# Stepwise changes to a minibinder against a carbon-nitrogen hydrolase family protein

The target is a carbon-nitrogen hydrolase family protein from Eisenbergiella porci.

Target sequence: MYDIDGLTIGIRICFEVRFPEYFRELYRQGADLGVVCFCDISETDNPDRYELIKAHLRTRAVENVMPVLAVNDAGPFQTAPTAFFDRDGKVLAECRRNETELLVWEVEKLPDTFGQAGRKYVNGRLSLSGQQHVSPCIAQTEGTGG

Starting binder sequence: MKRITISFFQFRSERRRRRRLIVLVIDTDEHEYVLEFFGRHARLLRVPKDEVTYDPDRGRYRVRR

Predicted starting complex, target first:
């Protein structure tokens, strides 16, 4: 985990995208952003694998309410994207496949939507209940933010 | 309140020479950080401002001294 002038960044590598536990750990550690570094290319064109890895990235972002930024080798042929995924798993920016390209993102911390806040609340309890028996998901906190 | 800008690259690795690659640059009002990627390792490093240049032909940044 890195603190970059108040932005907490977690880093993951390549194949870790396939395993939700690695990204859940970033959420548990309070990451504001997950960055995934790939060198994921193939000798033959495999666009189906590219889309599969993209789906993993989208899911990792939405399930953890954590934006994800992926970077990959331009190849050819790429089997993972260079792209930015928001807290709802939406693809906000994506490099053209197989081409070198620069993308720029100006970071902004946005307040949670109702659904995002709800996912964070449940995630905090479900992540712990699988490993430690905790009380039912009945929280008496009324969500006093800050 | 602080402005944080992230530049990220669909980089091009050189198959013949294994080198550490700078694949992402984080620019803040006061600092600049680079993400180095090599093999299965990645790390963020703080670097002096204005000493990082991008080489698009190689798809990487260089730190000038």
């Amino acid at each position: 985990m890195y603190d970059i002038d108040g932005l907490t960044i977690g880093i993951r590598i390549c194949f870790e995208v396939r395993f939700p536990e690695y990204f859940r750990e970033l959420y548990r550690q309070g990451a504001d952003l997950g960055v995934v570094c790939f060198c994921d290319i193939s000798e033959t064109d495999n666009p189906d694998r590219y889309e599969l890895i993209k789906a993993h990235l989208r899911t990792r972002a939405v399930e953890n309410v954590m934006p994800v930024l992926a970077v990959n080798d331009a190849g050819p042929f790429q089997t993972a994207p260079t792209a930015f995924f928001d807290r709802d798993g939406k693809v906000l920016a994506e490099c053209r496949r197989n081409e070198t390209e620069l993308l720029v993102w100006e970071v902004e911390k946005l307040p949670d939507t109702f659904g995002q806040a709800g996912r964070k609340y449940v995630n905090g309890r479900l992540s712990l209940s699988g490993q430690q028996h905790v009380s039912p998901c009945i929280a008496q906190t009324e969500g006093t933010g800050g | 309140m602080k402005r944080i800008t992230i530049s990220f690259f669909q980089f091009r690795s050189e198959r013949r020479r294994r080198r550490r690659l700078i694949v992402l640059v984080i620019d803040t009002d006061e600092h600049e950080y680079v993400l180095e990627f090599f093999g299965r390792h990645a790390r963020l490093l703080r670097v002096p401002k204005d000493e990082v240049t991008y080489d698009p032909d190689r798809g990487r940044y260089r730190v000038r001294r």

All structures and binding outcomes are computed predictions rather than laboratory measurements.

## Round 1: L24H

The L24H variant is predicted to bind more weakly than the starting design, which remains the reference (the best design so far). On the binder's second strand, L24 rests against target V35 and L69, whereas H24 leaves both and meets V71. A polar imidazole is probably a poor substitute for leucine on this aliphatic patch.

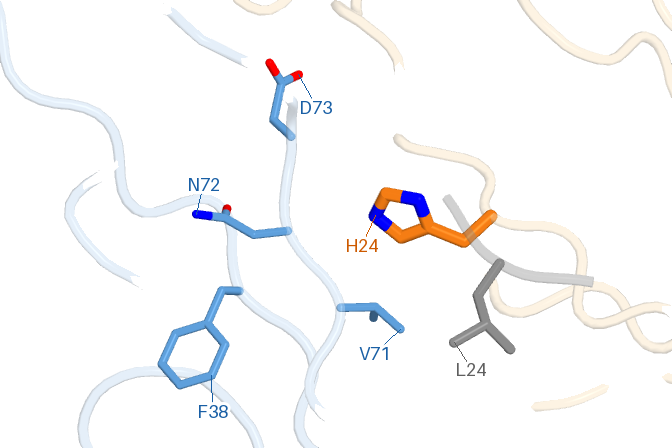
L24H near target F38, V71, N72 and D73, with the old binder laid onto the new pose (old side chain gray, new orange, target residues blue). In every panel, a dashed line is a polar contact in that particular model; some don't hold up in repeat predictions, and the text doesn't count them.

## Round 2: Q10L, L24V, F37I

For predicted binding, Q10L with L24V and F37I is very harmful, and the reference stays. The variant cannot be placed reliably on the target. In the reference, Q10 on the first strand hydrogen-bonds to target Q78, T82 and the backbone of R96 and E99, which a leucine side chain cannot do. The other changes shrink hydrophobic residues, including third-strand F37, which covers target I13, C37, F38 and C39. Any of these could contribute.

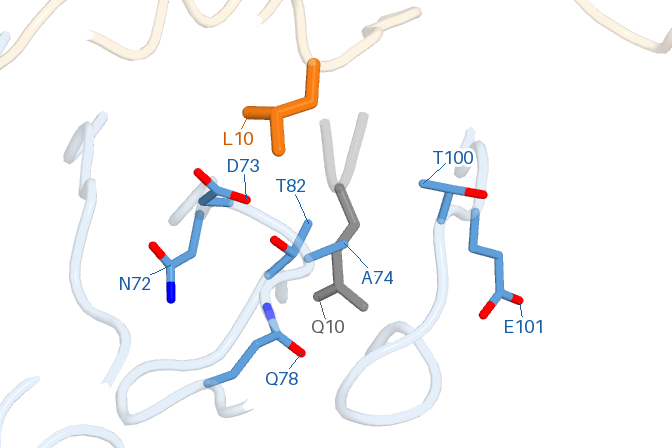
Q10L near target A74, Q78, T82 and E101, with the variant laid onto the earlier design's pose.

## Round 3: T5V, S7Y, R40I

Together, T5V, S7Y and R40I leave the binder's predicted affinity about the same and are not kept. First-strand T5 and S7 only graze the target, while V5 reaches target E106 and Y7 lies against L102 and V104. Loop position 40 stays marginal to target I13. Elsewhere, binder F37 loses target I13 and binder L44 loses I9 and I11, so gains and losses may cancel.

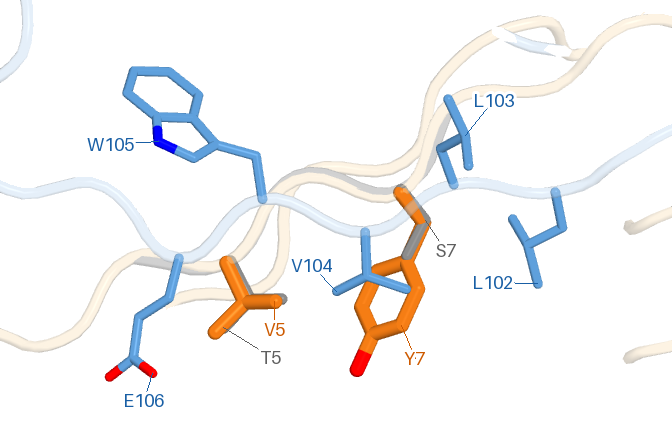
S7Y and T5V beside target L102, V104 and E106.

## Round 4: V23T

If the binder takes on V23T, its engagement with the target will likely be preserved, and the reference is unchanged. Second-strand V23 touches target V71, while the similarly shaped but more polar T23 has no stable partner. That contact appears dispensable. Binder F8 also exchanges some of its neighbors without a net effect.

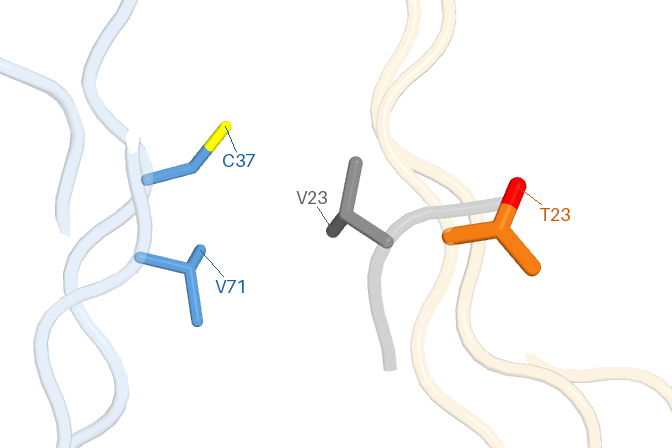
V23T beside target C37 and V71.

## Round 5: Y33D

Relative to the reference, Y33D gives a poorer predicted binder and is dropped. Third-strand Y33 lies against target I4 and hydrogen-bonds to target D5. D33 keeps the I4 contact but loses the bond. The likely reason is that a carboxylate cannot replace tyrosine's hydroxyl as a donor, and it may also repel D5.

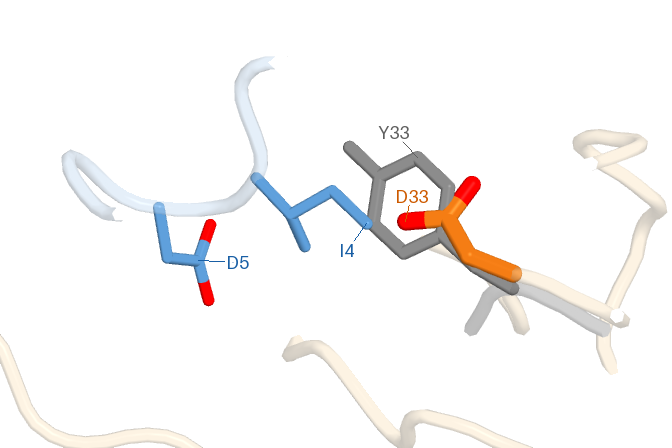
Y33D beside target I4 and D5.

## Round 6: F8Y, Y33L, R43K

When F8Y, Y33L and R43K are applied, modelled binding weakens greatly, so the reference stands. First-strand F8 sits among target L69, V71, T82, A83 and L103. Y8 keeps all but A83, yet brings a hydroxyl into a largely nonpolar pocket. L33 gives up the hydrogen bond to target D5, while position 43 remains at the fringe of target Y2. The first two changes are plausible causes, though neither is isolated.

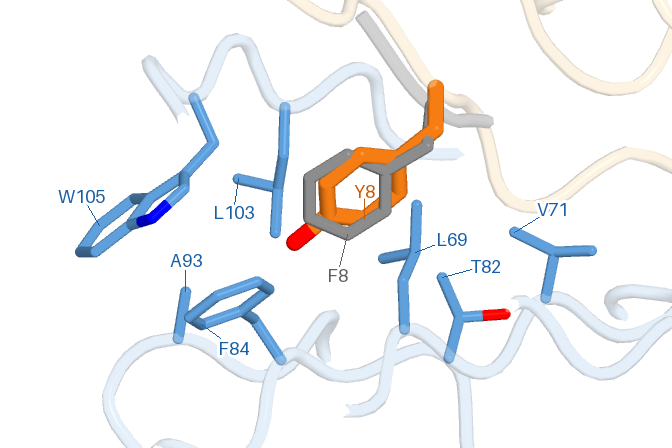
F8Y among target L69, V71, T82 and L103.

## Round 7: L44Q

The L44Q variant is predicted to bind far more weakly than the reference and is discarded. L44, on the fourth strand, nestles among target Y2, I4, I9 and I11. With glutamine there, no dependable arrangement of the complex emerges. This single change suggests that the isoleucine-rich patch needs a nonpolar partner, since an amide would shed water with little to bond to.

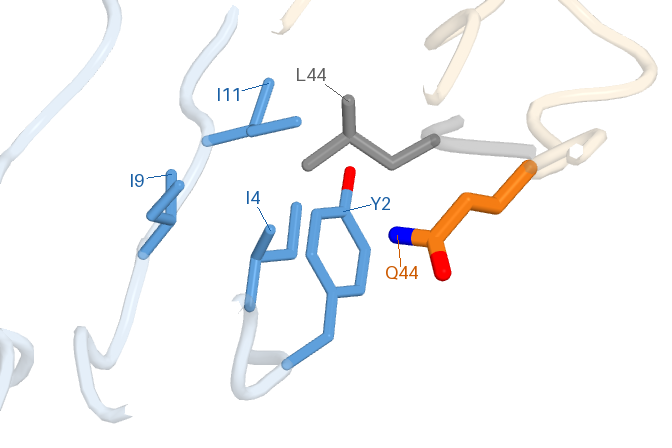
L44Q near target Y2, I4, I9 and I11.

## Round 8: I4V, I6V, L44K

The combination of I4V, I6V and L44K is very harmful to predicted binding and is not carried forward. The variant's position on the target is uncertain. In the reference, binder I4 and I6 pair through their backbones with target V107 and W105, and their side chains cover L7, W105 and V107. Valines offer less nonpolar surface. In light of round 7, a charge at position 44 could account for the loss by itself.

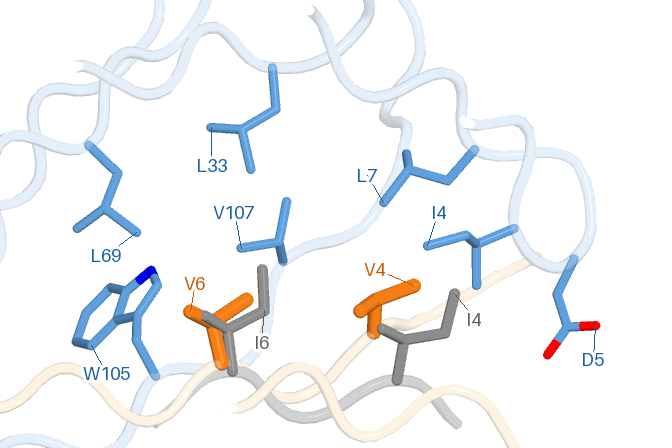
I4V and I6V near target L7, W105 and V107.

## Round 9: R3Q, Y33V, R40H

Within the binder, R3Q, Y33V and R40H decrease predicted affinity, leaving the reference in place. Loop residue R3 forms a salt bridge with target E106, which Q3 trades for a hydrogen bond to E108. V33 keeps target I4 but cannot bond to D5, and H40 remains peripheral. Both lost interactions involve acidic target residues, and either could matter.

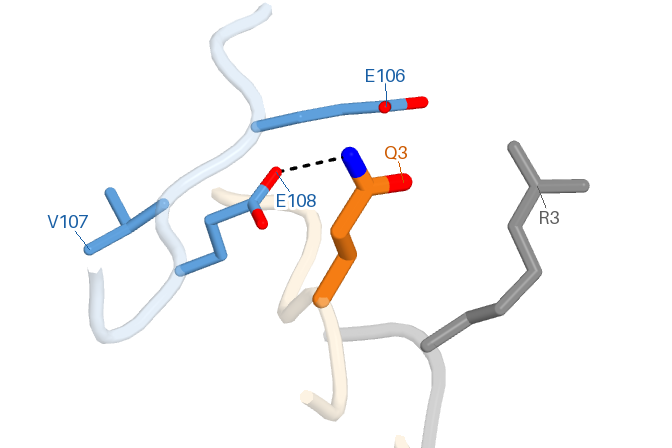
R3Q beside target E106, V107 and E108.

## Round 10: F9V

If the binder takes on F9V, its engagement will likely be greatly enhanced, and this variant becomes the reference. First-strand F9 leans on target L102, whereas V9 only brushes V71, N72, T82, E101 and L102. The contacts do not explain the gain. Possibly a small, β-branched residue steadies the strand or relieves crowding between the closely engaged F8 and Q10.

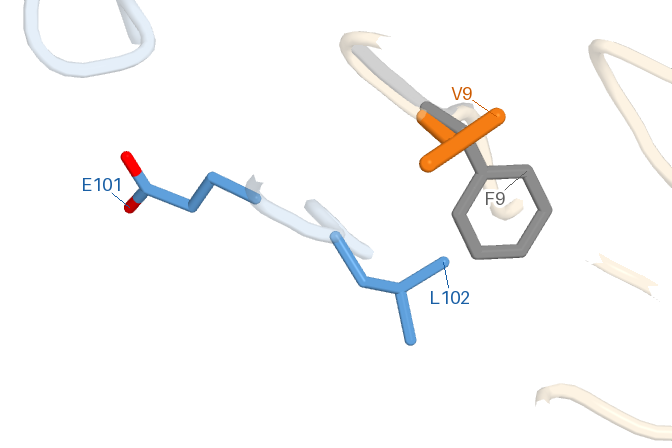
F9V beside target E101 and L102.

## Round 11: I4F, F8H, I26G

Relative to the new reference, I4F, F8H and I26G give a much poorer predicted binder and are set aside. No trustworthy binding mode is found. H8 would put a polar ring in the pocket around target L69, V71 and L103. G26 removes the side chain that meets target I4 and may loosen the second strand, while F4 adds bulk near target L7 and V107. Their effects cannot be separated.

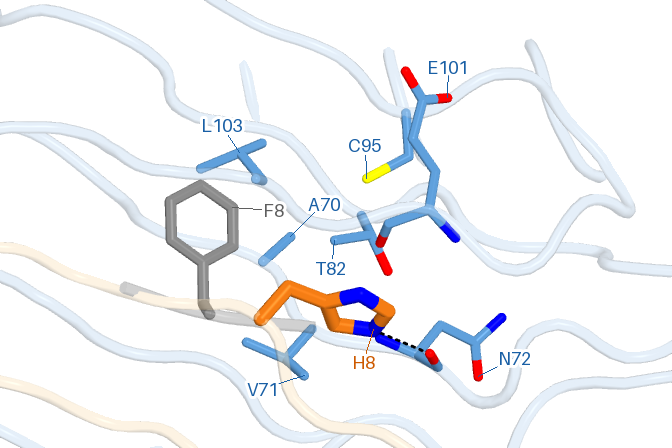
F8H near target V71, T82 and L103.

## Round 12: I4Y, Q10N, L44I

When I4Y, Q10N and L44I are applied, modelled binding strengthens, and all three join V9 in the reference. Y4 retains the contacts with target L7 and V107 and adds hydrogen bonds to the backbone of D5 and L7. N10, though shorter than glutamine, keeps the bonds to target Q78, T82, R96, E99 and E101. I44 still fills the patch at target Y2, I4, I9 and I11. Binder R3 also gains a salt bridge to target E108. Each change preserves what its site seems to need, but none can be credited alone.

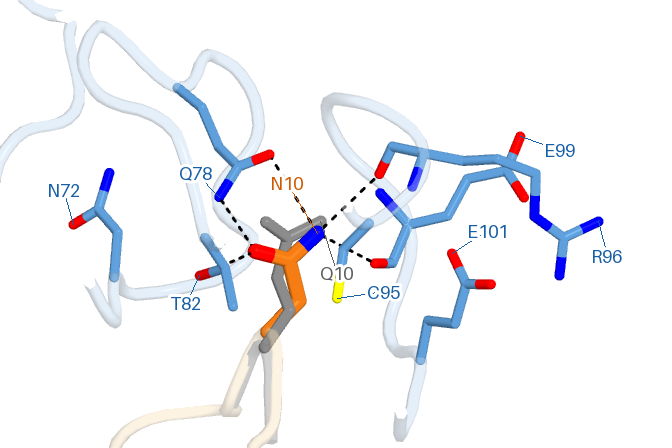
Q10N among target Q78, T82, R96, E99 and E101.

## Round 13: I6L, L35V, F37Y

The variant with I6L, L35V and F37Y is predicted to bind about as well as the reference, which is retained. L6 keeps its backbone pairing with target W105 and reaches F84. Third-strand L35 covers target I11, V35 and C37, from which the shorter V35 of the binder largely withdraws. Y37 stays against target I13, C37 and F38 and hydrogen-bonds to the C39 backbone. These conservative changes may be individually mild or may offset one another.

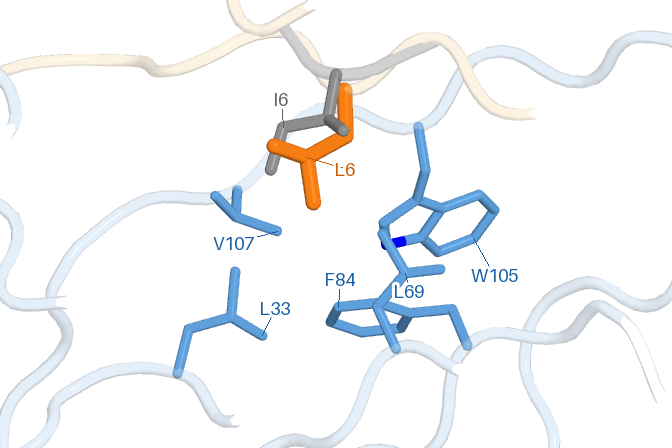
I6L beside target F84, W105 and V107.

## Round 14: F8L, V23I, F37Y

For predicted binding, F8L with V23I and F37Y is harmful, and the reference holds. L8 keeps target V71, T82 and L103 but loses L69 and A83. I23 adds target C37, while Y37 lacks its earlier bond to C39. Because F37Y was tolerated in round 13, an underfilled pocket at position 8 is a reasonable suspect. It remains unproven, as F8 lost the same neighbors harmlessly in round 4.

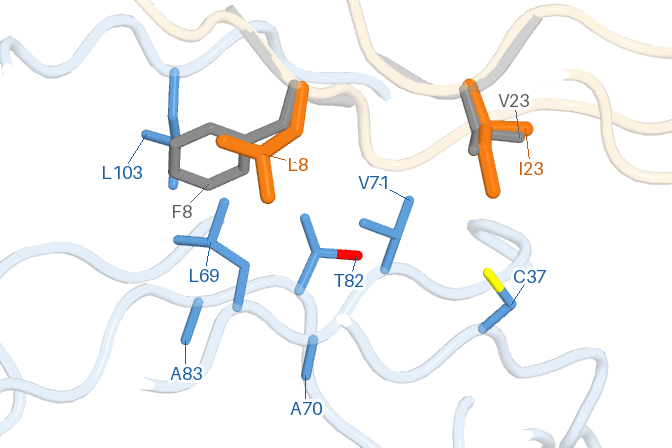
F8L and V23I near target C37, L69, V71, T82 and L103.

## Round 15: S13A

The S13A change leaves the binder's predicted affinity essentially unaltered and is not adopted. S13, in the loop after the first strand, hydrogen-bonds to target D73, and alanine only skims that residue. The bond seems to add little, perhaps because water can readily take its place.

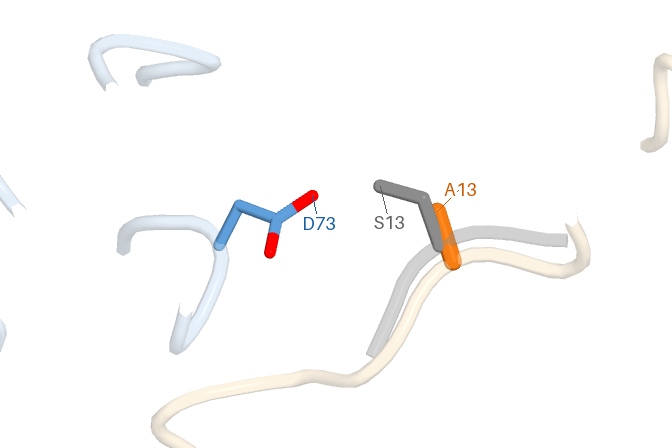
S13A beside target D73.

## Round 16: K2L, Y4L, S7G

If the binder takes on K2L, Y4L and S7G, its engagement will likely be severely impaired, so the reference stays. Near the N-terminus, K2 hydrogen-bonds to the backbone of target D5, whereas L2 lies against G6 and pairs with K109. L4 loses tyrosine's bonds to the D5 and L7 backbone, and G7 recedes from L102. Binder T28 and H31 also lose their hydrogen bonds to target D5. Disruption around D5 may explain the result, along with glycine's tendency to destabilize strands.

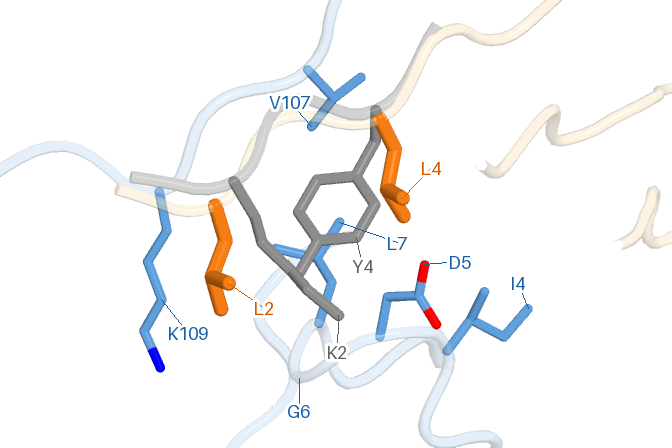
Y4L and K2L near target I4, D5, G6, L7, V107 and K109.

## Round 17: K2I, Y33L, R40H

Relative to the reference, K2I, Y33L and R40H give a much poorer predicted binder and are not kept. I2 gives up the target D5 backbone for G6, L7 and K109. L33 keeps target I4 but loses D5, and H40 remains marginal to target I13. As in round 16, new contacts at position 2 do not appear to compensate for lost hydrogen bonds around D5.

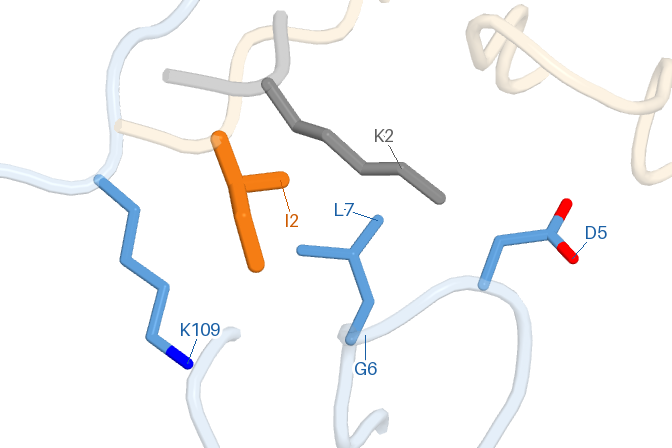
K2I beside target D5, G6, L7 and K109.

## The best design and what the target favors

The best design is the round 12 variant, which carries I4Y, F9V, Q10N and L44I. It has a confidently modelled interface and is predicted to bind far better than the starting design.

Final binder sequence: MKRYTISFVNFRSERRRRRRLIVLVIDTDEHEYVLEFFGRHARILRVPKDEVTYDPDRGRYRVRR

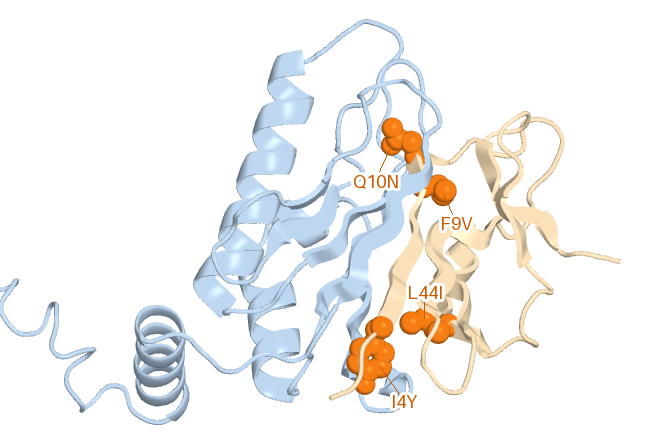
The final complex, with the target pale blue, the binder pale orange and the side chains that differ from the start as orange spheres.

The predictions favor a first strand that pairs with the target backbone from E101 to V107. Along it, they favor tyrosine at binder position 4, an aliphatic residue at 6, phenylalanine in the L69, V71 and L103 pocket at 8, and an amide at 10 to bond with target Q78, T82 and nearby backbone. Valine rather than phenylalanine at 9 gives the clearest single gain.

On the neighboring strands, the target's hydrophobic face appears to want leucine at binder position 24, an aromatic ring at 37 and leucine or isoleucine at 44. Target D5 favors hydrogen-bond donors: every variant lacking binder Y33 or K2 fares worse, although K2 is never changed alone. Binder positions 13 and 23 tolerate small changes, and extra hydrophobic bulk at 5, 7 and 40 brings no net gain.

The predictions argue against polar side chains at binder positions 24 and 44 and against giving up the Y33 hydrogen bond. On the less direct evidence of combined changes, they also discourage replacing F8, removing the amide at 10 and placing glycine in the strands.